Designing a minibinder against sporulation protein YabP

How do you bury greasy side chains on a surface dotted with charges without stranding the polar groups around them? That is the problem at this site on YabP, a sporulation protein from a Clostridiales bacterium. Its strands mix isoleucine and phenylalanine with aspartate, histidine and arginine, so a binder has to cover the hydrocarbon while leaving polar groups either a partner or access to water.

The target sequence, possibly one domain of the protein: MNTENIKEHSISLKDRSKAALSGILSIDGFDENNIVMRTCNGGLTIQGSGLHIDRFDSVTGDMTISGTVDAIVYFEVRKSGKKTLFGGKRG

The starting binder, 63 residues long: GIVIERVDENTLIKRIPPEEQKRPIPLIPPFEEDGIRYRPTAREIIRQEDGTLVITFELERLN

Predicted starting complex, target first:
Amino acid sequence: MNTENIKEHSISLKDRSKAALSGILSIDGFDENNIVMRTCNGGLTIQGSGLHIDRFDSVTGDMTISGTVDAIVYFEVRKSGKKTLFGGKRG
Amino acid sequence: GIVIERVDENTLIKRIPPEEQKRPIPLIPPFEEDGIRYRPTAREIIRQEDGTLVITFELERLN
């Protein structure tokens, strides 16, 4: 894993149907309507229909997505210093 | 259907045909095998010409 070269995040979207992304560190989950990711600049959700991840490489941080994009939504990722102990408080 | 194959101690490959991609695709949660806990993370995803997703997971030992 070589994340020390991943310091910039970008999205290039063409025709609302093809997106090339950089700075992607990990994927939390995805389906045809939502792709939820972590970037070097925070959390990111792409919303739409018929969404497909065409390629992702965690070493380069590059990703390509196809489909119809309705929204690109950033969210704050929980900051806890160097520990993350709080999962599963949902029941 | 969905196929998961262990290729070595630190690598799983999950193959998801197009028809399984219409529902939420669960990533692989942390699991235990022979007393060793693993956390899978997606290292690479490649979509094949027929639409099959091939996900390569890297396994991190937790204990």

All structures and outcomes here are computed predictions, with no experimental check. Each variant is built from and compared with the reference, meaning the best design so far. Replacements are always in the binder.

1. If R47->E goes ahead, the reference is predicted to remain the better binder. R47, on binder strand 4, lies against target H52 and D54, and holds D54 by both a backbone hydrogen bond and a salt bridge. Glutamate would put a negative charge beside that aspartate, a plausible cost, but the variant has no reliable pose to inspect. R47 stays.

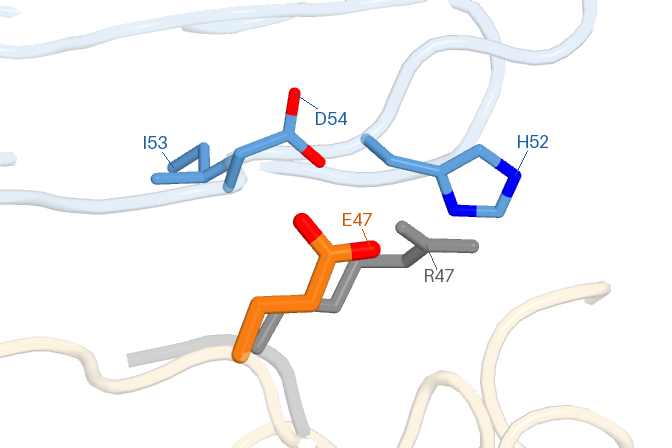
R47->E laid onto the reference pose near target H52, I53 and D54, with the old side chain gray, the new one orange and target residues blue. Here and below, any dashes link polar atoms that lie close in one sampled model; only those that persist from model to model count as bonds in the text.

2. Per the model, binding after I28->H moves upward. Neither the isoleucine nor the more polar histidine makes a lasting contact with the target from this binder loop, so the contacts don't explain the gain. The variant becomes the reference, and H28 is carried forward.

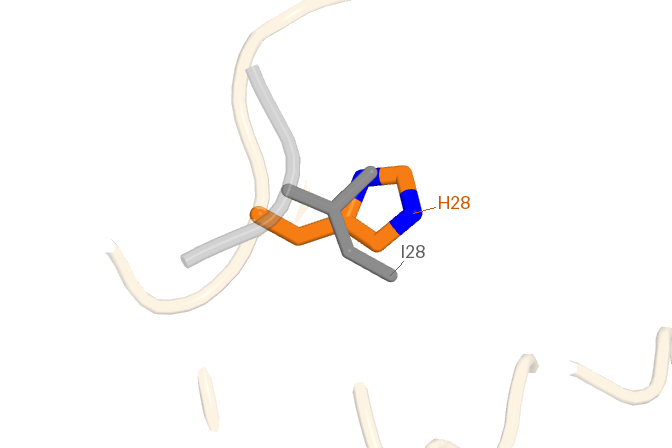
I28->H, with no target residue close enough to be drawn.

3. The R47->W variant's predicted affinity sinks far below the reference's, and it is discarded. Tryptophan offers plenty of surface, but its rigid, neutral ring cannot reproduce the salt bridge to target D54 and may fit poorly where arginine meets H52. The model cannot place this binder with any certainty.

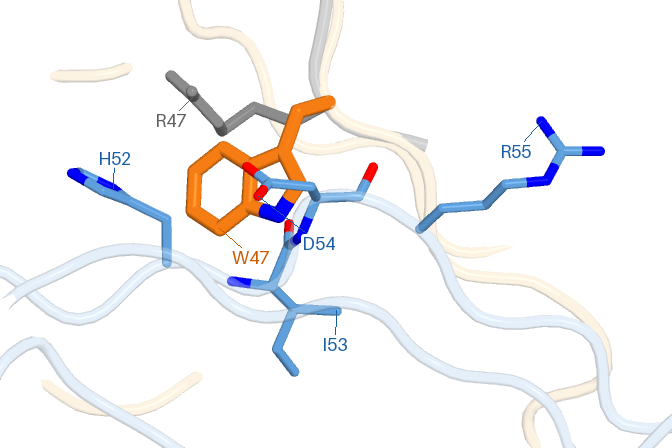
R47->W laid onto the reference pose, with target H52, I53, D54 and R55.

4. The I55->Y form of the binder is predicted to grip the target much less tightly. I55, on strand 5, rests against target F30, as do binder I25 and L53. Tyrosine presumably crowds this hydrophobic cluster or brings a hydroxyl into it, though no dependable pose emerges to show which. I55 is kept.

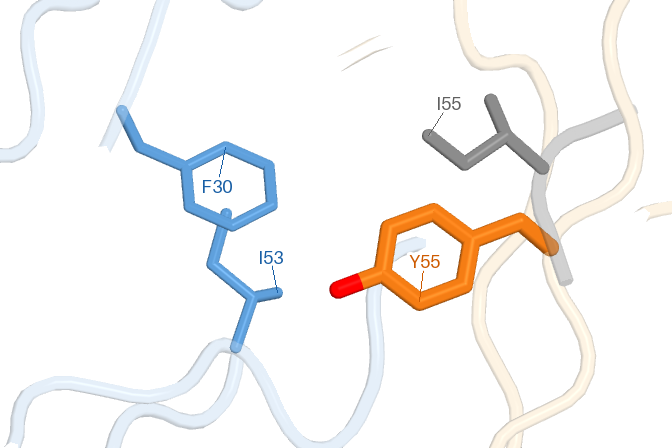
I55->Y with target F30 and I53.

5. If I had to sum up the prediction for R43->W, it'd be much worse, so the reference stands. R43, on strand 4, hydrogen-bonds to target S58 through its backbone. Tryptophan has the same backbone groups, yet the docking becomes uncertain. My inference is that the side chain influences whether this end of the strand can settle against the target.

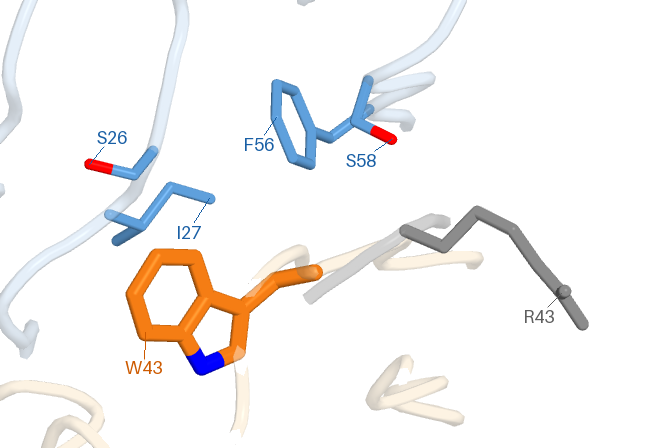
R43->W laid onto the reference pose, with target S26, I27, F56 and S58.

6. For Q21->R, the computed consequence is that binding worsens. Q21, in helix 1, only brushes target E32 and H52. You might expect arginine to pair with E32, but it just grazes H52, and binder I25 stops packing against target F30. That lost hydrophobic contact may account for the decline. Q21 stays.

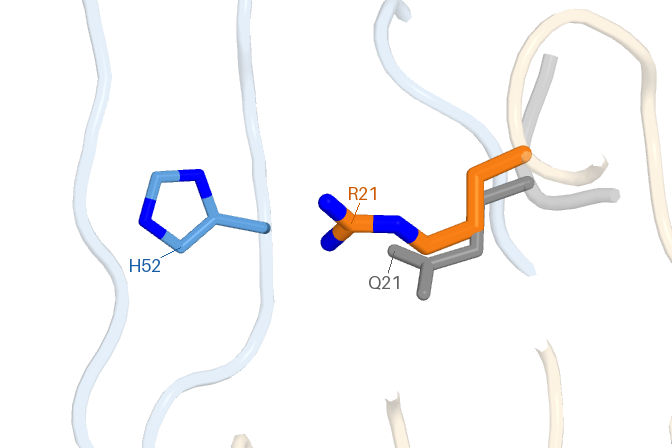
Q21->R with target H52.

7. With R47->M, the reference is predicted to be the better binder by a wide margin, and it is retained. Methionine keeps a long, flexible chain that could lie along target H52, but has no charged, hydrogen-bonding tip for D54. No trustworthy pose results, which suggests that length and flexibility are not enough here.

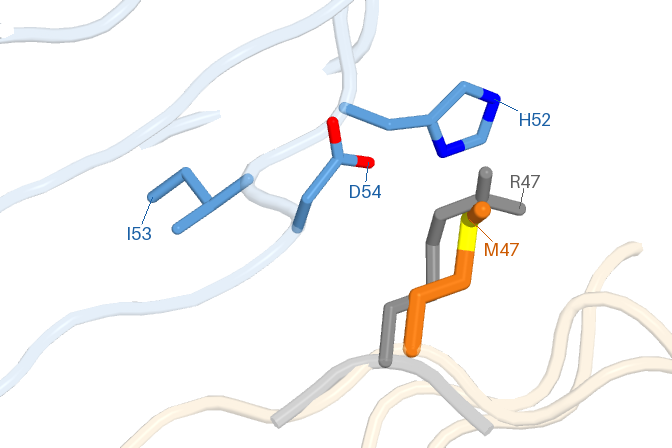
R47->M with target H52, I53 and D54.

8. Modelled binding after I45->L moves neither up nor down to speak of. I45, on strand 4, sits against target I27, I53 and F56. Leucine keeps I53 and the backbone hydrogen bond to F56, while trading its packing on I27 and F56 for F30. This hydrophobic patch apparently accepts either branching pattern. With no gain, I45 remains.

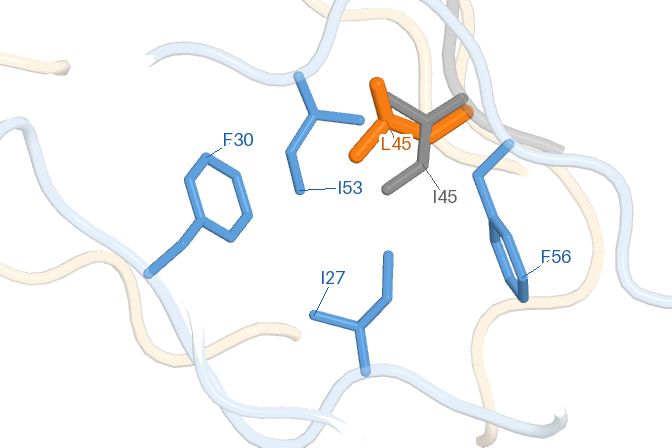
I45->L with target I27, F30, I53 and F56.

9. The R47->K variant's computed affinity falls far below the reference's, so it is dropped. Lysine preserves the positive charge, yet the model finds no convincing arrangement for the complex. Charge alone therefore seems insufficient. Arginine's flat guanidinium group, with its longer reach and multiple hydrogen-bond donors, may fit target H52 and D54 in a way a compact amine cannot.

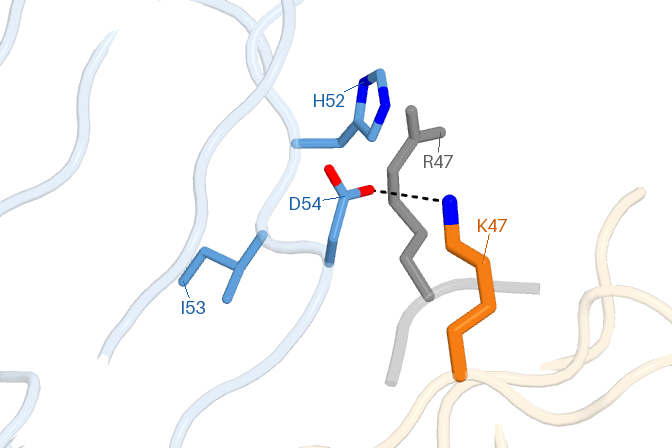
R47->K with target H52, I53 and D54.

10. The R43->L form is expected to hold the target less tightly, and R43 stays. Leucine generally suits a strand and could in principle keep the backbone bonds to target S58, but its pose is unreliable. Both hydrophobic replacements fare worse than arginine, hinting at a preference for a polar side chain, although backbone contacts alone don't explain why.

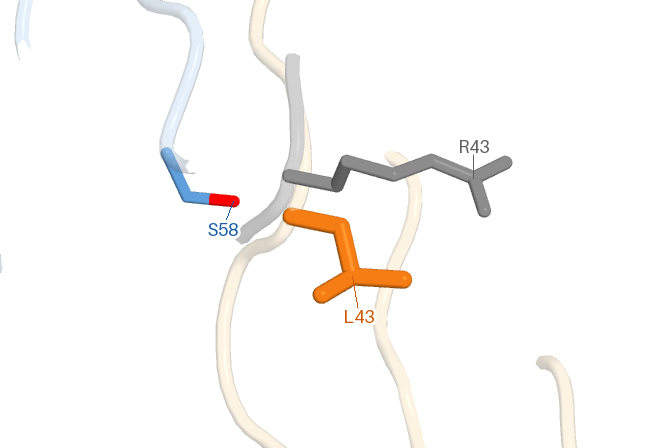
R43->L with target S58.

11. My summary of the prediction for I45->E is much worse. It puts a carboxylate where isoleucine nestles among target I27, I53 and F56, and no credible pose remains. Stripping water from a charge is expensive, and these side chains offer nothing to pair with it. That would explain why leucine is tolerated while glutamate is not. The reference is unchanged.

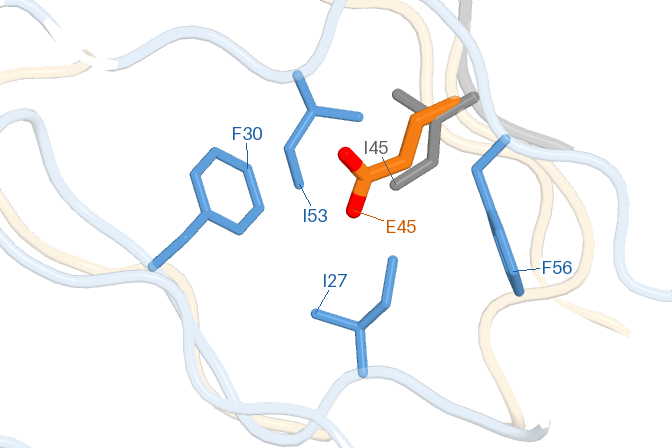
I45->E laid onto the reference pose, with target I27, F30, I53 and F56.

12. With I46->V, predicted binding holds about steady. Both residues make only glancing contact with target D54 and R55. Neighbouring side chains on a strand point in opposite directions, so position 46 probably faces away from the patch that I45 fills, and losing a methyl group costs little. The reference keeps I46.

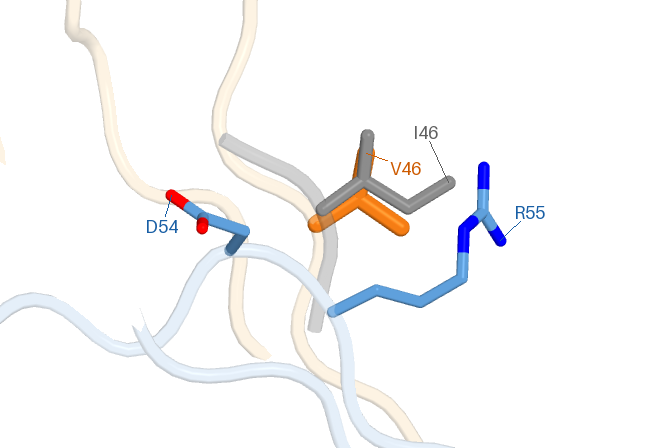
I46->V with target D54 and R55.

13. If I46->Y goes in, the model leaves the reference as the better binder. Tyrosine still only skims target D54 and R55, while next door binder R47 gains a hydrogen bond to H52 and loses its packing against D54. Unlike valine, the large ring may unsettle this sensitive neighbour without adding useful contact of its own. It is not kept.

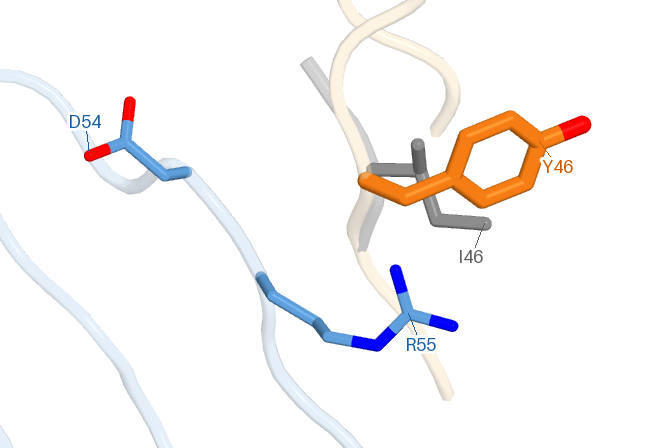
I46->Y with target D54 and R55.

14. Per the model, P26->Y moves binding upward. The proline in this binder loop has no persistent target contact, and tyrosine only lightly touches target D28 and G29. That is thin evidence for a cause, though removing proline also frees the backbone and might help the loop settle. This variant is the new reference, carrying H28 and Y26.

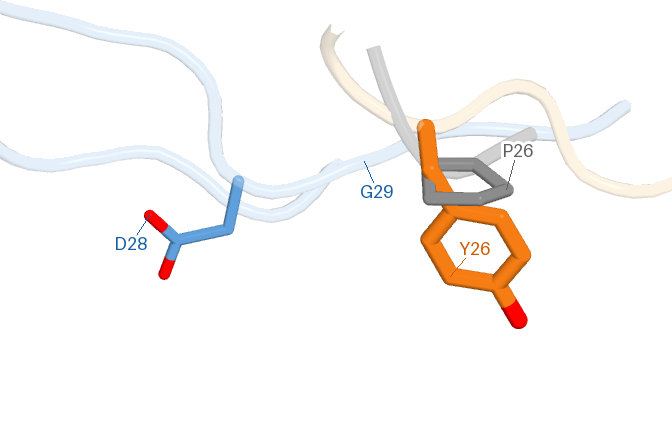
P26->Y with target D28 and G29.

15. The R47->N variant's predicted affinity slips below the reference's. In this reference, R47 packs against target H52 and D54 and keeps its backbone bond to D54, but shows no salt bridge. Asparagine preserves the D54 contacts and loses H52, presumably because it is too short. Arginine's value thus seems to involve reach and shape, and it stays.

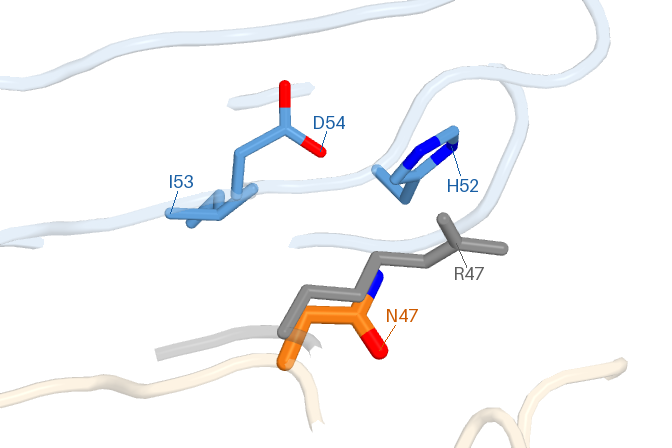
R47->N with target H52, I53 and D54.

16. The P29->Y form is predicted to grip the target much more tightly. The loop proline makes no consistent contact, whereas tyrosine lies against target G91, where the lack of a side chain lets a ring approach closely. Binder P24 and Y26 also gain packing against target F86, and binder L27 forms a backbone hydrogen bond with target D28. The benefit probably comes from the whole loop seating better. Y29 joins H28 and Y26 in the new reference.

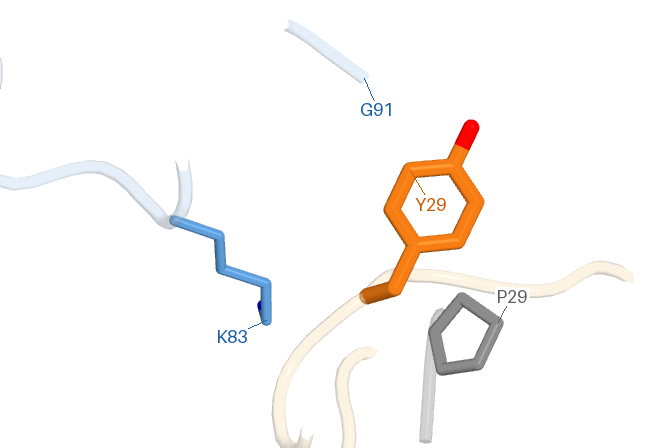
P29->Y with target K83 and G91.

17. Summed up, the prediction for I45->D is much worse, and I45 stays. Here the isoleucine packs against target I53 and F56 and shares a backbone bond with F56, while the aspartate variant cannot be docked reliably. As with glutamate, burying a charge is the likely problem, and aspartate is also a poor strand former.

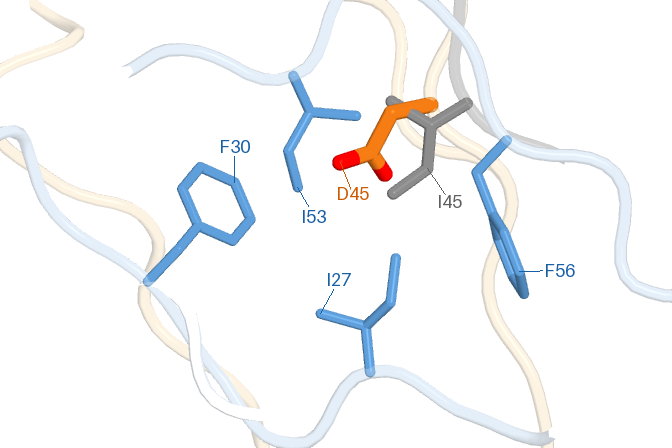
I45->D laid onto the reference pose, with target I27, F30, I53 and F56.

18. With A42->Y, computed binding worsens sharply. A42, on strand 4, only just reaches target F56 and S58. Tyrosine packs against target I27, F30 and F56, and binder I45 picks up F30, but the binder shifts position. Binder P24 and Y26 lose target F86, and binder L27 loses target I27. The ring seems to win its contacts by prying the loop away, so A42 is retained.

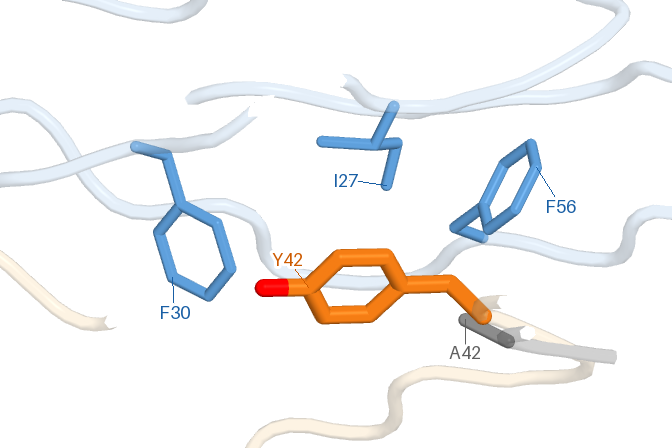
A42->Y with target I27, F30 and F56.

The best design overall is variant 16, which carries P26->Y + I28->H + P29->Y. It is predicted to bind far better than the start, with a confidently modelled interface.

Its sequence: GIVIERVDENTLIKRIPPEEQKRPIYLHYPFEEDGIRYRPTAREIIRQEDGTLVITFELERLN

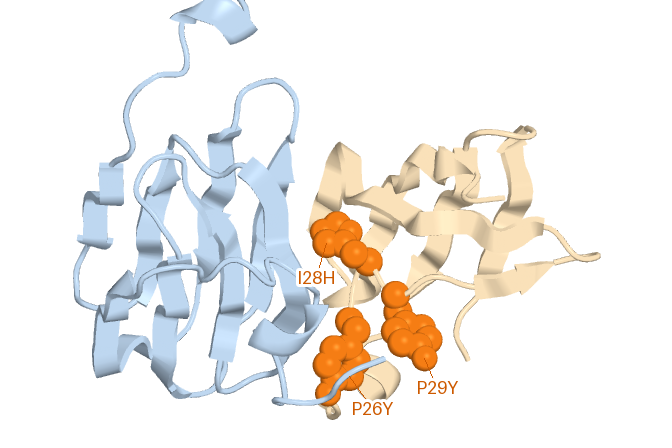
The final complex, with the target pale blue, the binder pale orange and side chains that differ from the start shown as orange spheres.

So what does this target want? The predictions favor a binder strand whose backbone pairs with target D54, F56 and S58, here through binder positions 47, 45 and 43. Position 45 needs a hydrophobic side chain, with isoleucine and leucine about equal. Arginine beats every alternative tried at 43 and 47, including lysine at 47, where it lies along target H52, I53 and D54. Binder I25, L27 and L53 cover target F30, and isoleucine is preferred to tyrosine at nearby position 55.

The predictions also favor a closely seated binder loop, with backbone bonds from I25 and L27 to target F30 and D28. P24 and Y26 rest against target F86, and Y29 against target G91. In the final model, binder H28 hydrogen-bonds to the backbone of target I27, a contact absent when it was introduced, and binder K22 forms a salt bridge with target E32.

Going by the same predictions, avoid acids at binder position 45, tyrosine at 42, 46 or 55, and arginine at 21. Judge any added ring by its effect on the whole interface, since the contacts it makes can cost others elsewhere.